User: The target is a VapC family toxin of a type II toxin-antitoxin system from Methylocystis: MSLVLDSSVALAYCFDEEITPQILATFDRVIDEGIVVPSLWRYEVANVLALAERRGRVTLGFPKIAFDRFEKISIVLDEESDEQAWTTTIRLAALYNLTVYDAAYLELAQRRRLPLATLDAALAQAARVAGVETLI

The starting minibinder is: MTELQREFLRKLRAAQARNPNHTKFDAYMLVREFANAAAAGAESEEERRRIRRQALRGLIEELSRDPELAKYIPLVEHAIRQ

A model of the two together, with the target as the first chain:
Amino acid sequence: MSLVLDSSVALAYCFDEEITPQILATFDRVIDEGIVVPSLWRYEVANVLALAERRGRVTLGFPKIAFDRFEKISIVLDEESDEQAWTTTIRLAALYNLTVYDAAYLELAQRRRLPLATLDAALAQAARVAGVETLI
Amino acid sequence: MTELQREFLRKLRAAQARNPNHTKFDAYMLVREFANAAAAGAESEEERRRIRRQALRGLIEELSRDPELAKYIPLVEHAIRQ
């Protein structure tokens, strides 16, 4: 059974600052079962990695290394997410005081009845209130 | 040192050369690969789990011989609990 992975967890796998048991357990599930993401996910991950490289936080060429790691994972693009942006997703953002980008992950997880993995406390709390299982 | 342990270390050193500061994700992938390879010939789930745990304990022993590799031991310990 797949799961929704937001960019915060994906980037924790990239930056390796400290890996907790919960993050490793979620990673095992990601590897074994794959992830479902909205289209914005790839851009969020790419943007953070490009900025990290430009600012010297990581070595030159590190984004390619990270993308090659992600190629080993089943990543399914949810094609309905964009259709919700101006209806359900913006309403969830207002209801839970989230950015629209964070609400997109909540909307996807709720609509597909999938668990959500996030390191963003506000998104995790909104998910639990909305009846979405949180993995971290 | 076994052939699987030698291959694990070779790949880990390659990952360190590519990016010395962000190796734990790569290392954990290699730990999973190592455990799966060690148990690939198992004929039952019980045998698979036994071989896997034994191989991972042996890997901890090898990692503990090098202070620079000891930082990866918690990743192997996590894999043992799986």

Where do they meet?

Reply: The binder's second helix lies against target Tyr13, Leu24, Phe27 and Ile31, flanked by the charged Asp16, Asp28, Asp32 and Arg69. The preceding binder loop and fourth helix add edge contacts. All structures and binding effects here are model predictions, so experiments might show otherwise.

User: What happens with Lys24 to Pro and Tyr28 to Phe, in the binder's second helix?

Reply: The mutant is predicted to bind worse. Proline has no backbone NH, and position 24 loses its hydrogen bond to target Asp16. Phenylalanine keeps the ring contacts but lacks the hydroxyl that bonds to target Asp28. Either loss could matter.

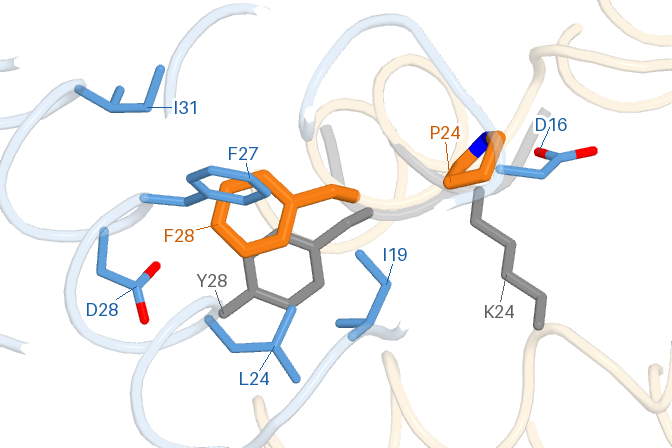
Lys24 to Pro and Tyr28 to Phe near target Asp16 and Asp28, with old side chains gray, new ones orange and target residues blue. Here and below, any dashes link polar atoms that lie close in one sampled model; some don't hold up in repeat predictions, and the text doesn't count them.

User: And Phe25 to Ile in that helix, with Leu75 to Phe in the fourth?

Reply: Predicted binding is about the same, so neither is kept. Isoleucine retains target Tyr13 and Phe27 and adds Ile19 and Arg69, while binder position 75 still rests against target Leu24.

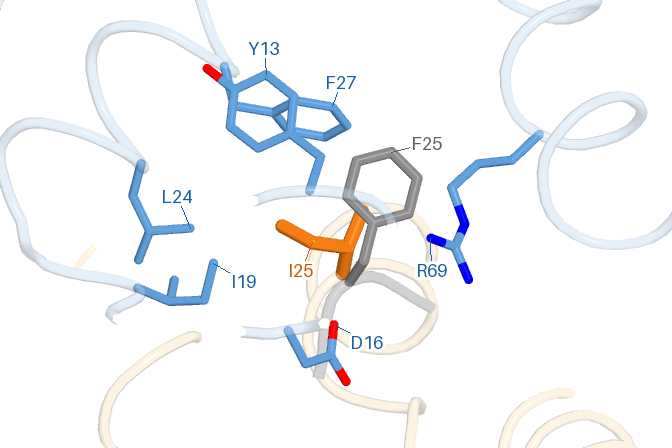
Phe25 to Ile among target Tyr13, Ile19 and Phe27.

User: Asn21 to Gln in the loop, with Tyr28 to Gln?

Reply: This is predicted to bind far worse. Position 21 only grazes target Asp16 either way. Gln28 makes hydrogen bonds but stops covering target Leu24 and Phe27, perhaps a poor trade on a greasy surface.

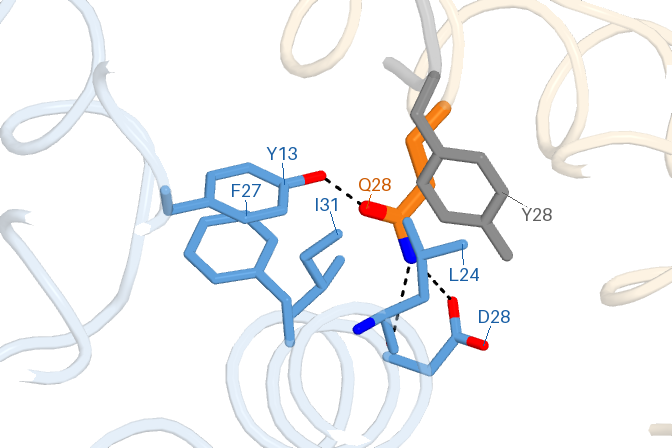
Tyr28 to Gln near target Tyr13, Leu24 and Phe27.

User: Arg18 to Leu in the first helix, and Thr23 to Lys starting the second?

Reply: Binding is predicted to worsen. Position 18 stays peripheral, and 23 keeps its backbone bond to target Asp16. Binder His22 loses its hold on target Phe15 and its bond to Arg69, so the loop may shift.

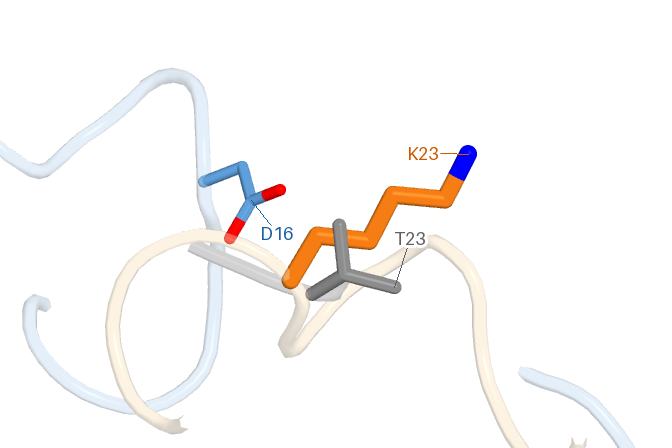
Thr23 to Lys beside target Asp16.

User: What about Lys24 to Arg and Tyr28 to Val?

Reply: There is little predicted change. Valine touches only target Phe27, while arginine adds hydrogen bonds to the backbone of target Asp16 and Ile19. Gain and loss may cancel, and the starting design stays.

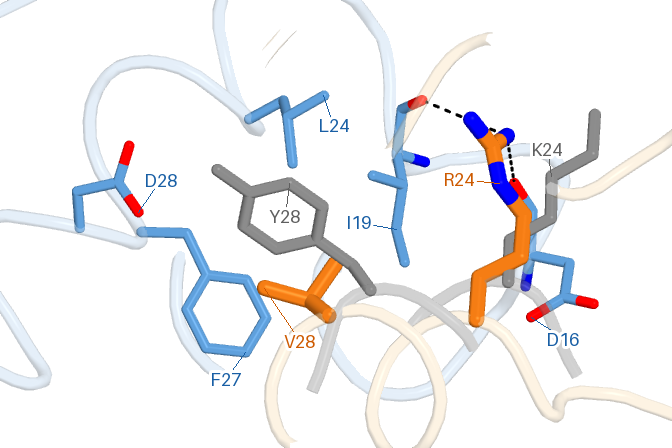
Lys24 to Arg and Tyr28 to Val near target Asp16, Ile19 and Phe27.

User: Thr23 to Glu with Tyr28 to Arg?

Reply: The mutant is predicted to bind far worse. Its placement is too uncertain to read contacts from. Putting an acid near target Asp16, or a charge against Leu24 and Phe27, could be responsible.

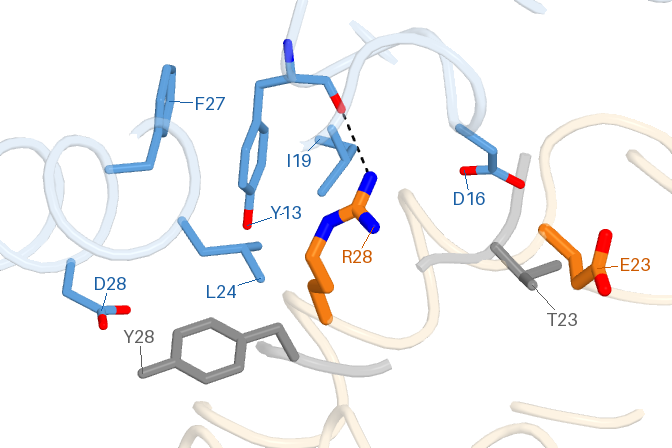
Thr23 to Glu and Tyr28 to Arg near target Asp16 and Phe27.

User: Asn19 to Ser in the loop, and Lys24 to Tyr?

Reply: This pair is predicted to bind better and becomes the best design so far. Position 19 switches from target Phe62 to Ile65. Tyr24 keeps lysine's contacts with target Asp16 and Ile19, possibly covering them better with its ring, though the credit cannot be divided.

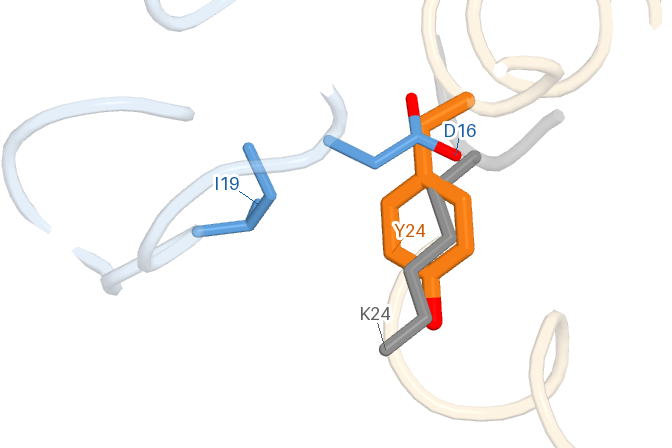
Lys24 to Tyr beside target Asp16 and Ile19.

User: From there, Tyr24 to Leu and Phe25 to Tyr?

Reply: Predicted binding gets worse. Leucine no longer reaches target Ile19. Tyr25 bonds to the backbone of target Arg69 but leaves Tyr13, so a hydroxyl may fit this largely nonpolar pocket poorly.

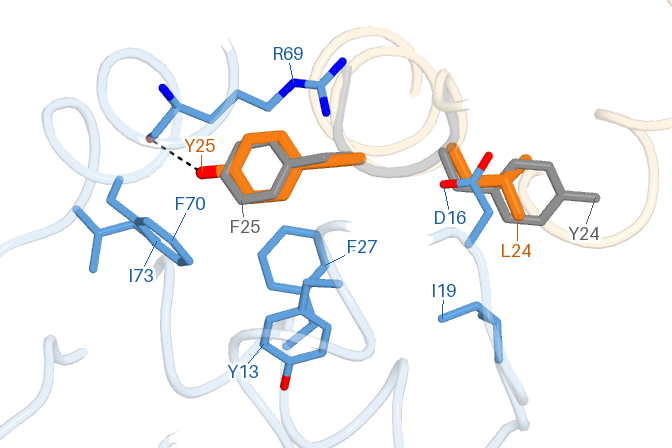
Tyr24 to Leu and Phe25 to Tyr near target Tyr13, Ile19 and Arg69.

User: Ser19 to Glu with Leu75 to Phe?

Reply: The prediction is essentially level, and the design stays unchanged. Glutamate trades target Ile65 for Phe62 and hydrogen bonds to Thr59, without a net benefit. Phe75 meets target Leu24 as leucine does.

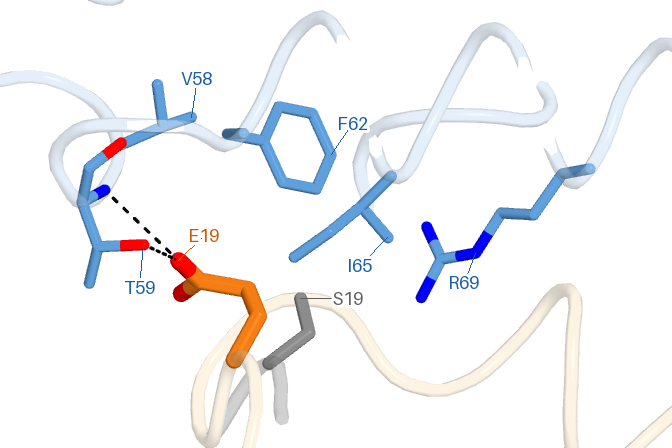
Ser19 to Glu near target Thr59, Phe62 and Ile65.

User: Asp26 to Asn and Tyr28 to Trp, both in the second helix?

Reply: Together they are predicted to bind far worse. Neutral asparagine forfeits the salt bridge to target Arg69. The bulkier tryptophan still bonds to target Asp28 but moves from Phe27 toward Tyr13 and Leu24. Both may contribute.

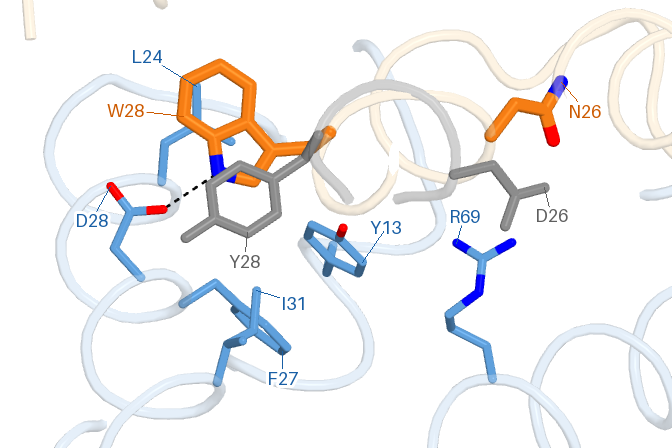
Asp26 to Asn and Tyr28 to Trp near target Arg69, Phe27 and Asp28.

User: Arg18 to Gln and Phe25 to Leu?

Reply: Much worse binding is predicted. Position 18 still just brushes target Ile65. Leu25 keeps target Tyr13 and Phe27 but loses Arg69 and Ile73, suggesting an underfilled pocket.

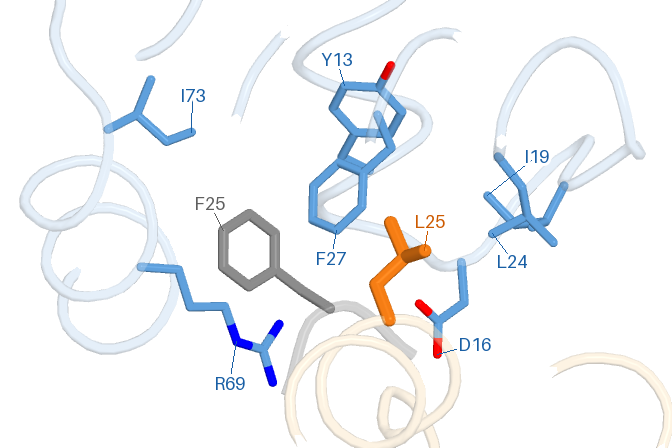
Phe25 to Leu among target Tyr13, Phe27, Arg69 and Ile73.

User: Asn21 to Glu, with Val31 to Ile in the second helix?

Reply: The mutant is predicted to bind better, making it the best design so far. Where asparagine skims target Asp16, glutamate hydrogen bonds to the side chain and backbone of target Thr59, perhaps anchoring the loop. Binder position 31 has no lasting target contact either way, but could help indirectly.

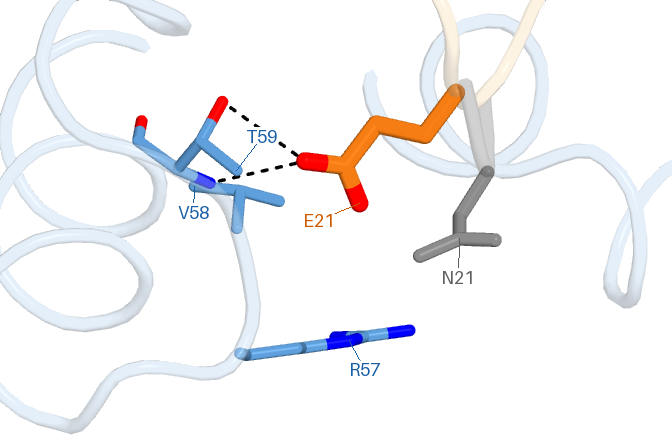
Asn21 to Glu near target Arg57, Val58 and Thr59.

User: Next, Thr23 to Val and Tyr28 to Asn?

Reply: These are predicted to bind worse. Valine preserves the backbone bond to target Asp16. The small, polar asparagine keeps target Phe27 but gives up Leu24, Asp28 and Ile31, a plausible cost.

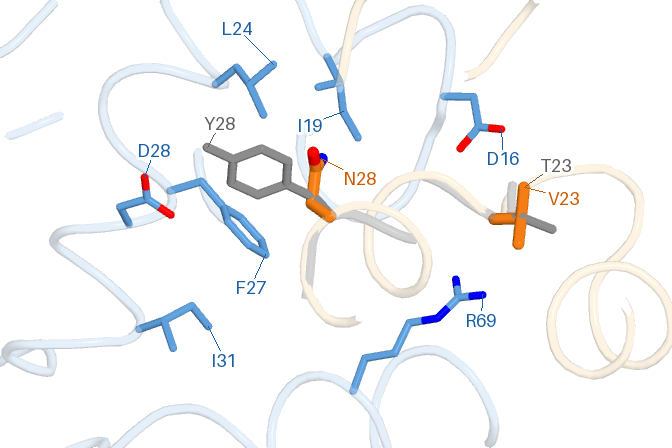
Thr23 to Val and Tyr28 to Asn near target Asp16, Phe27 and Asp28.

User: Ser19 to Arg with Phe25 to Ile?

Reply: Predicted binding is far worse. Arg19 still touches target Ile65, and Ile25 swaps target Phe70 for Ile19. Binder Asp26 loses its salt bridge to target Lys72. Since Ile25 appears in an earlier neutral mutant, the arginine or the changed surroundings may matter.

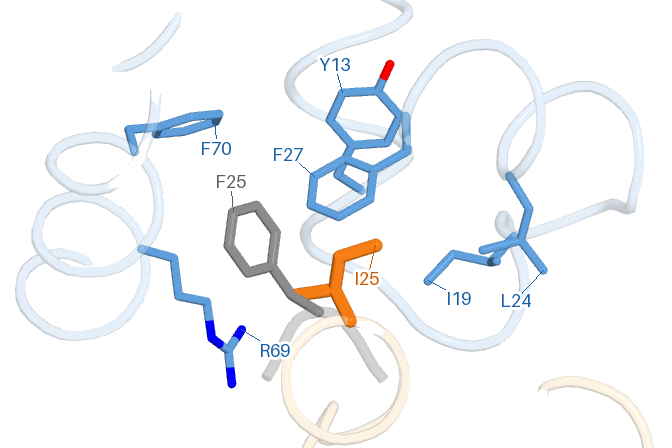
Phe25 to Ile near target Ile19, Phe27 and Phe70.

User: Tyr28 to Lys, with His78 to Trp in the fourth helix?

Reply: This mutant is predicted to bind worse. Lysine lies along target Leu24 and Phe27 but loses Ile31 and, despite its charge, does not pair with Asp28. Tryptophan adds contact with target Pro21 but drops histidine's hydrogen bond to that same aspartate.

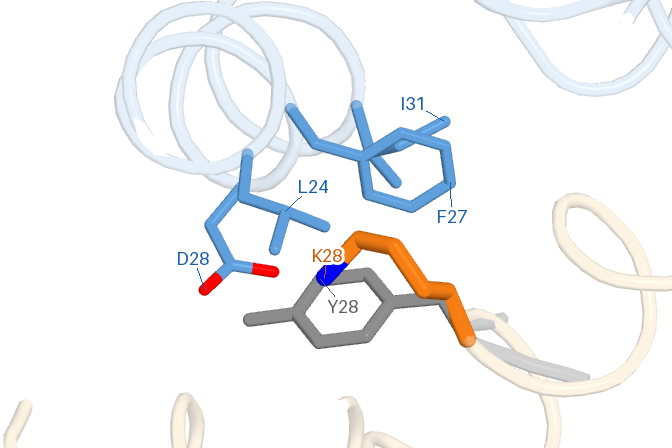
Tyr28 to Lys near target Leu24, Phe27, Asp28 and Ile31.

User: Tyr24 to Trp and Asp26 to Arg?

Reply: They are predicted to bind much worse. Tryptophan keeps tyrosine's contacts with target Asp16 and Ile19. Arginine removes the salt bridges to target Arg69 and Lys72 and brings a like charge near them, the likelier cause.

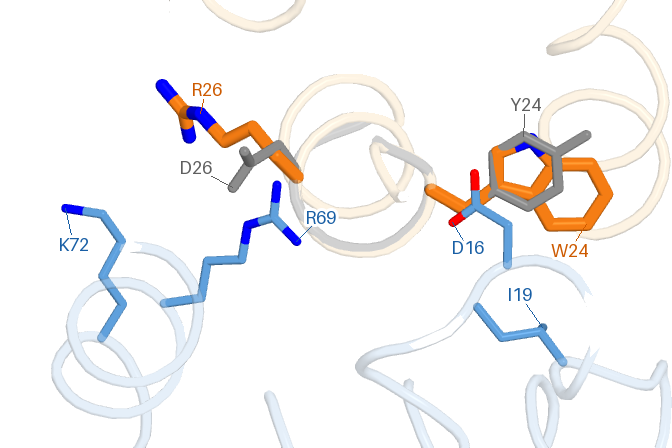
Tyr24 to Trp and Asp26 to Arg near target Asp16, Arg69 and Lys72.

User: Which design is best overall, and what does this target want?

Reply: The design carrying Asn19 to Ser, Asn21 to Glu, Lys24 to Tyr and Val31 to Ile is predicted to bind far better than the start, with a confidently modelled interface: MTELQREFLRKLRAAQARSPEHTYFDAYMLIREFANAAAAGAESEEERRRIRRQALRGLIEELSRDPELAKYIPLVEHAIRQ

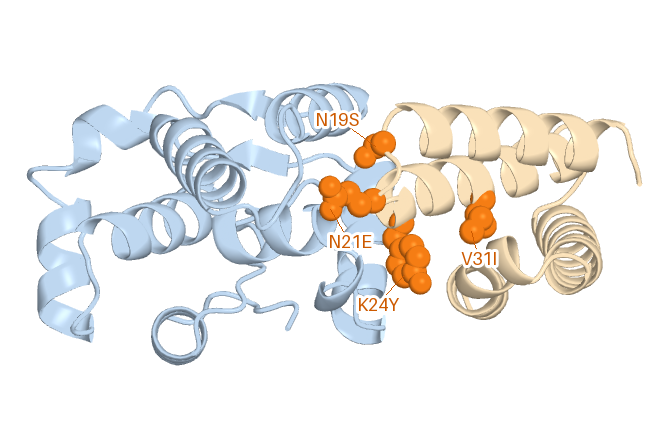
The final complex, with the target pale blue, the binder pale orange and changed side chains as orange spheres.

The predictions favor a nonpolar core with polar anchors around it. On the binder, that means Phe25 against target Tyr13 and Phe27, and Tyr28 covering target Leu24, Phe27 and Ile31 while bonding to Asp28. Binder Tyr24 suits target Ile19, and the backbone at 23 and 24 holds target Asp16.

At the edges, they favor binder Asp26 facing target Arg69 and Lys72, and Glu21 reaching target Thr59. Binder His22, Met29 and Arg32 also carry contacts, but are never varied. Position 75 appears to accept leucine or phenylalanine.

Mutants with proline at 24, leucine or tyrosine at 25, no acid at 26, or tryptophan or a polar, nonaromatic residue at 28 are all predicted to bind worse. Those are the choices to avoid, though every mutation comes paired, so blame for any one remains an inference.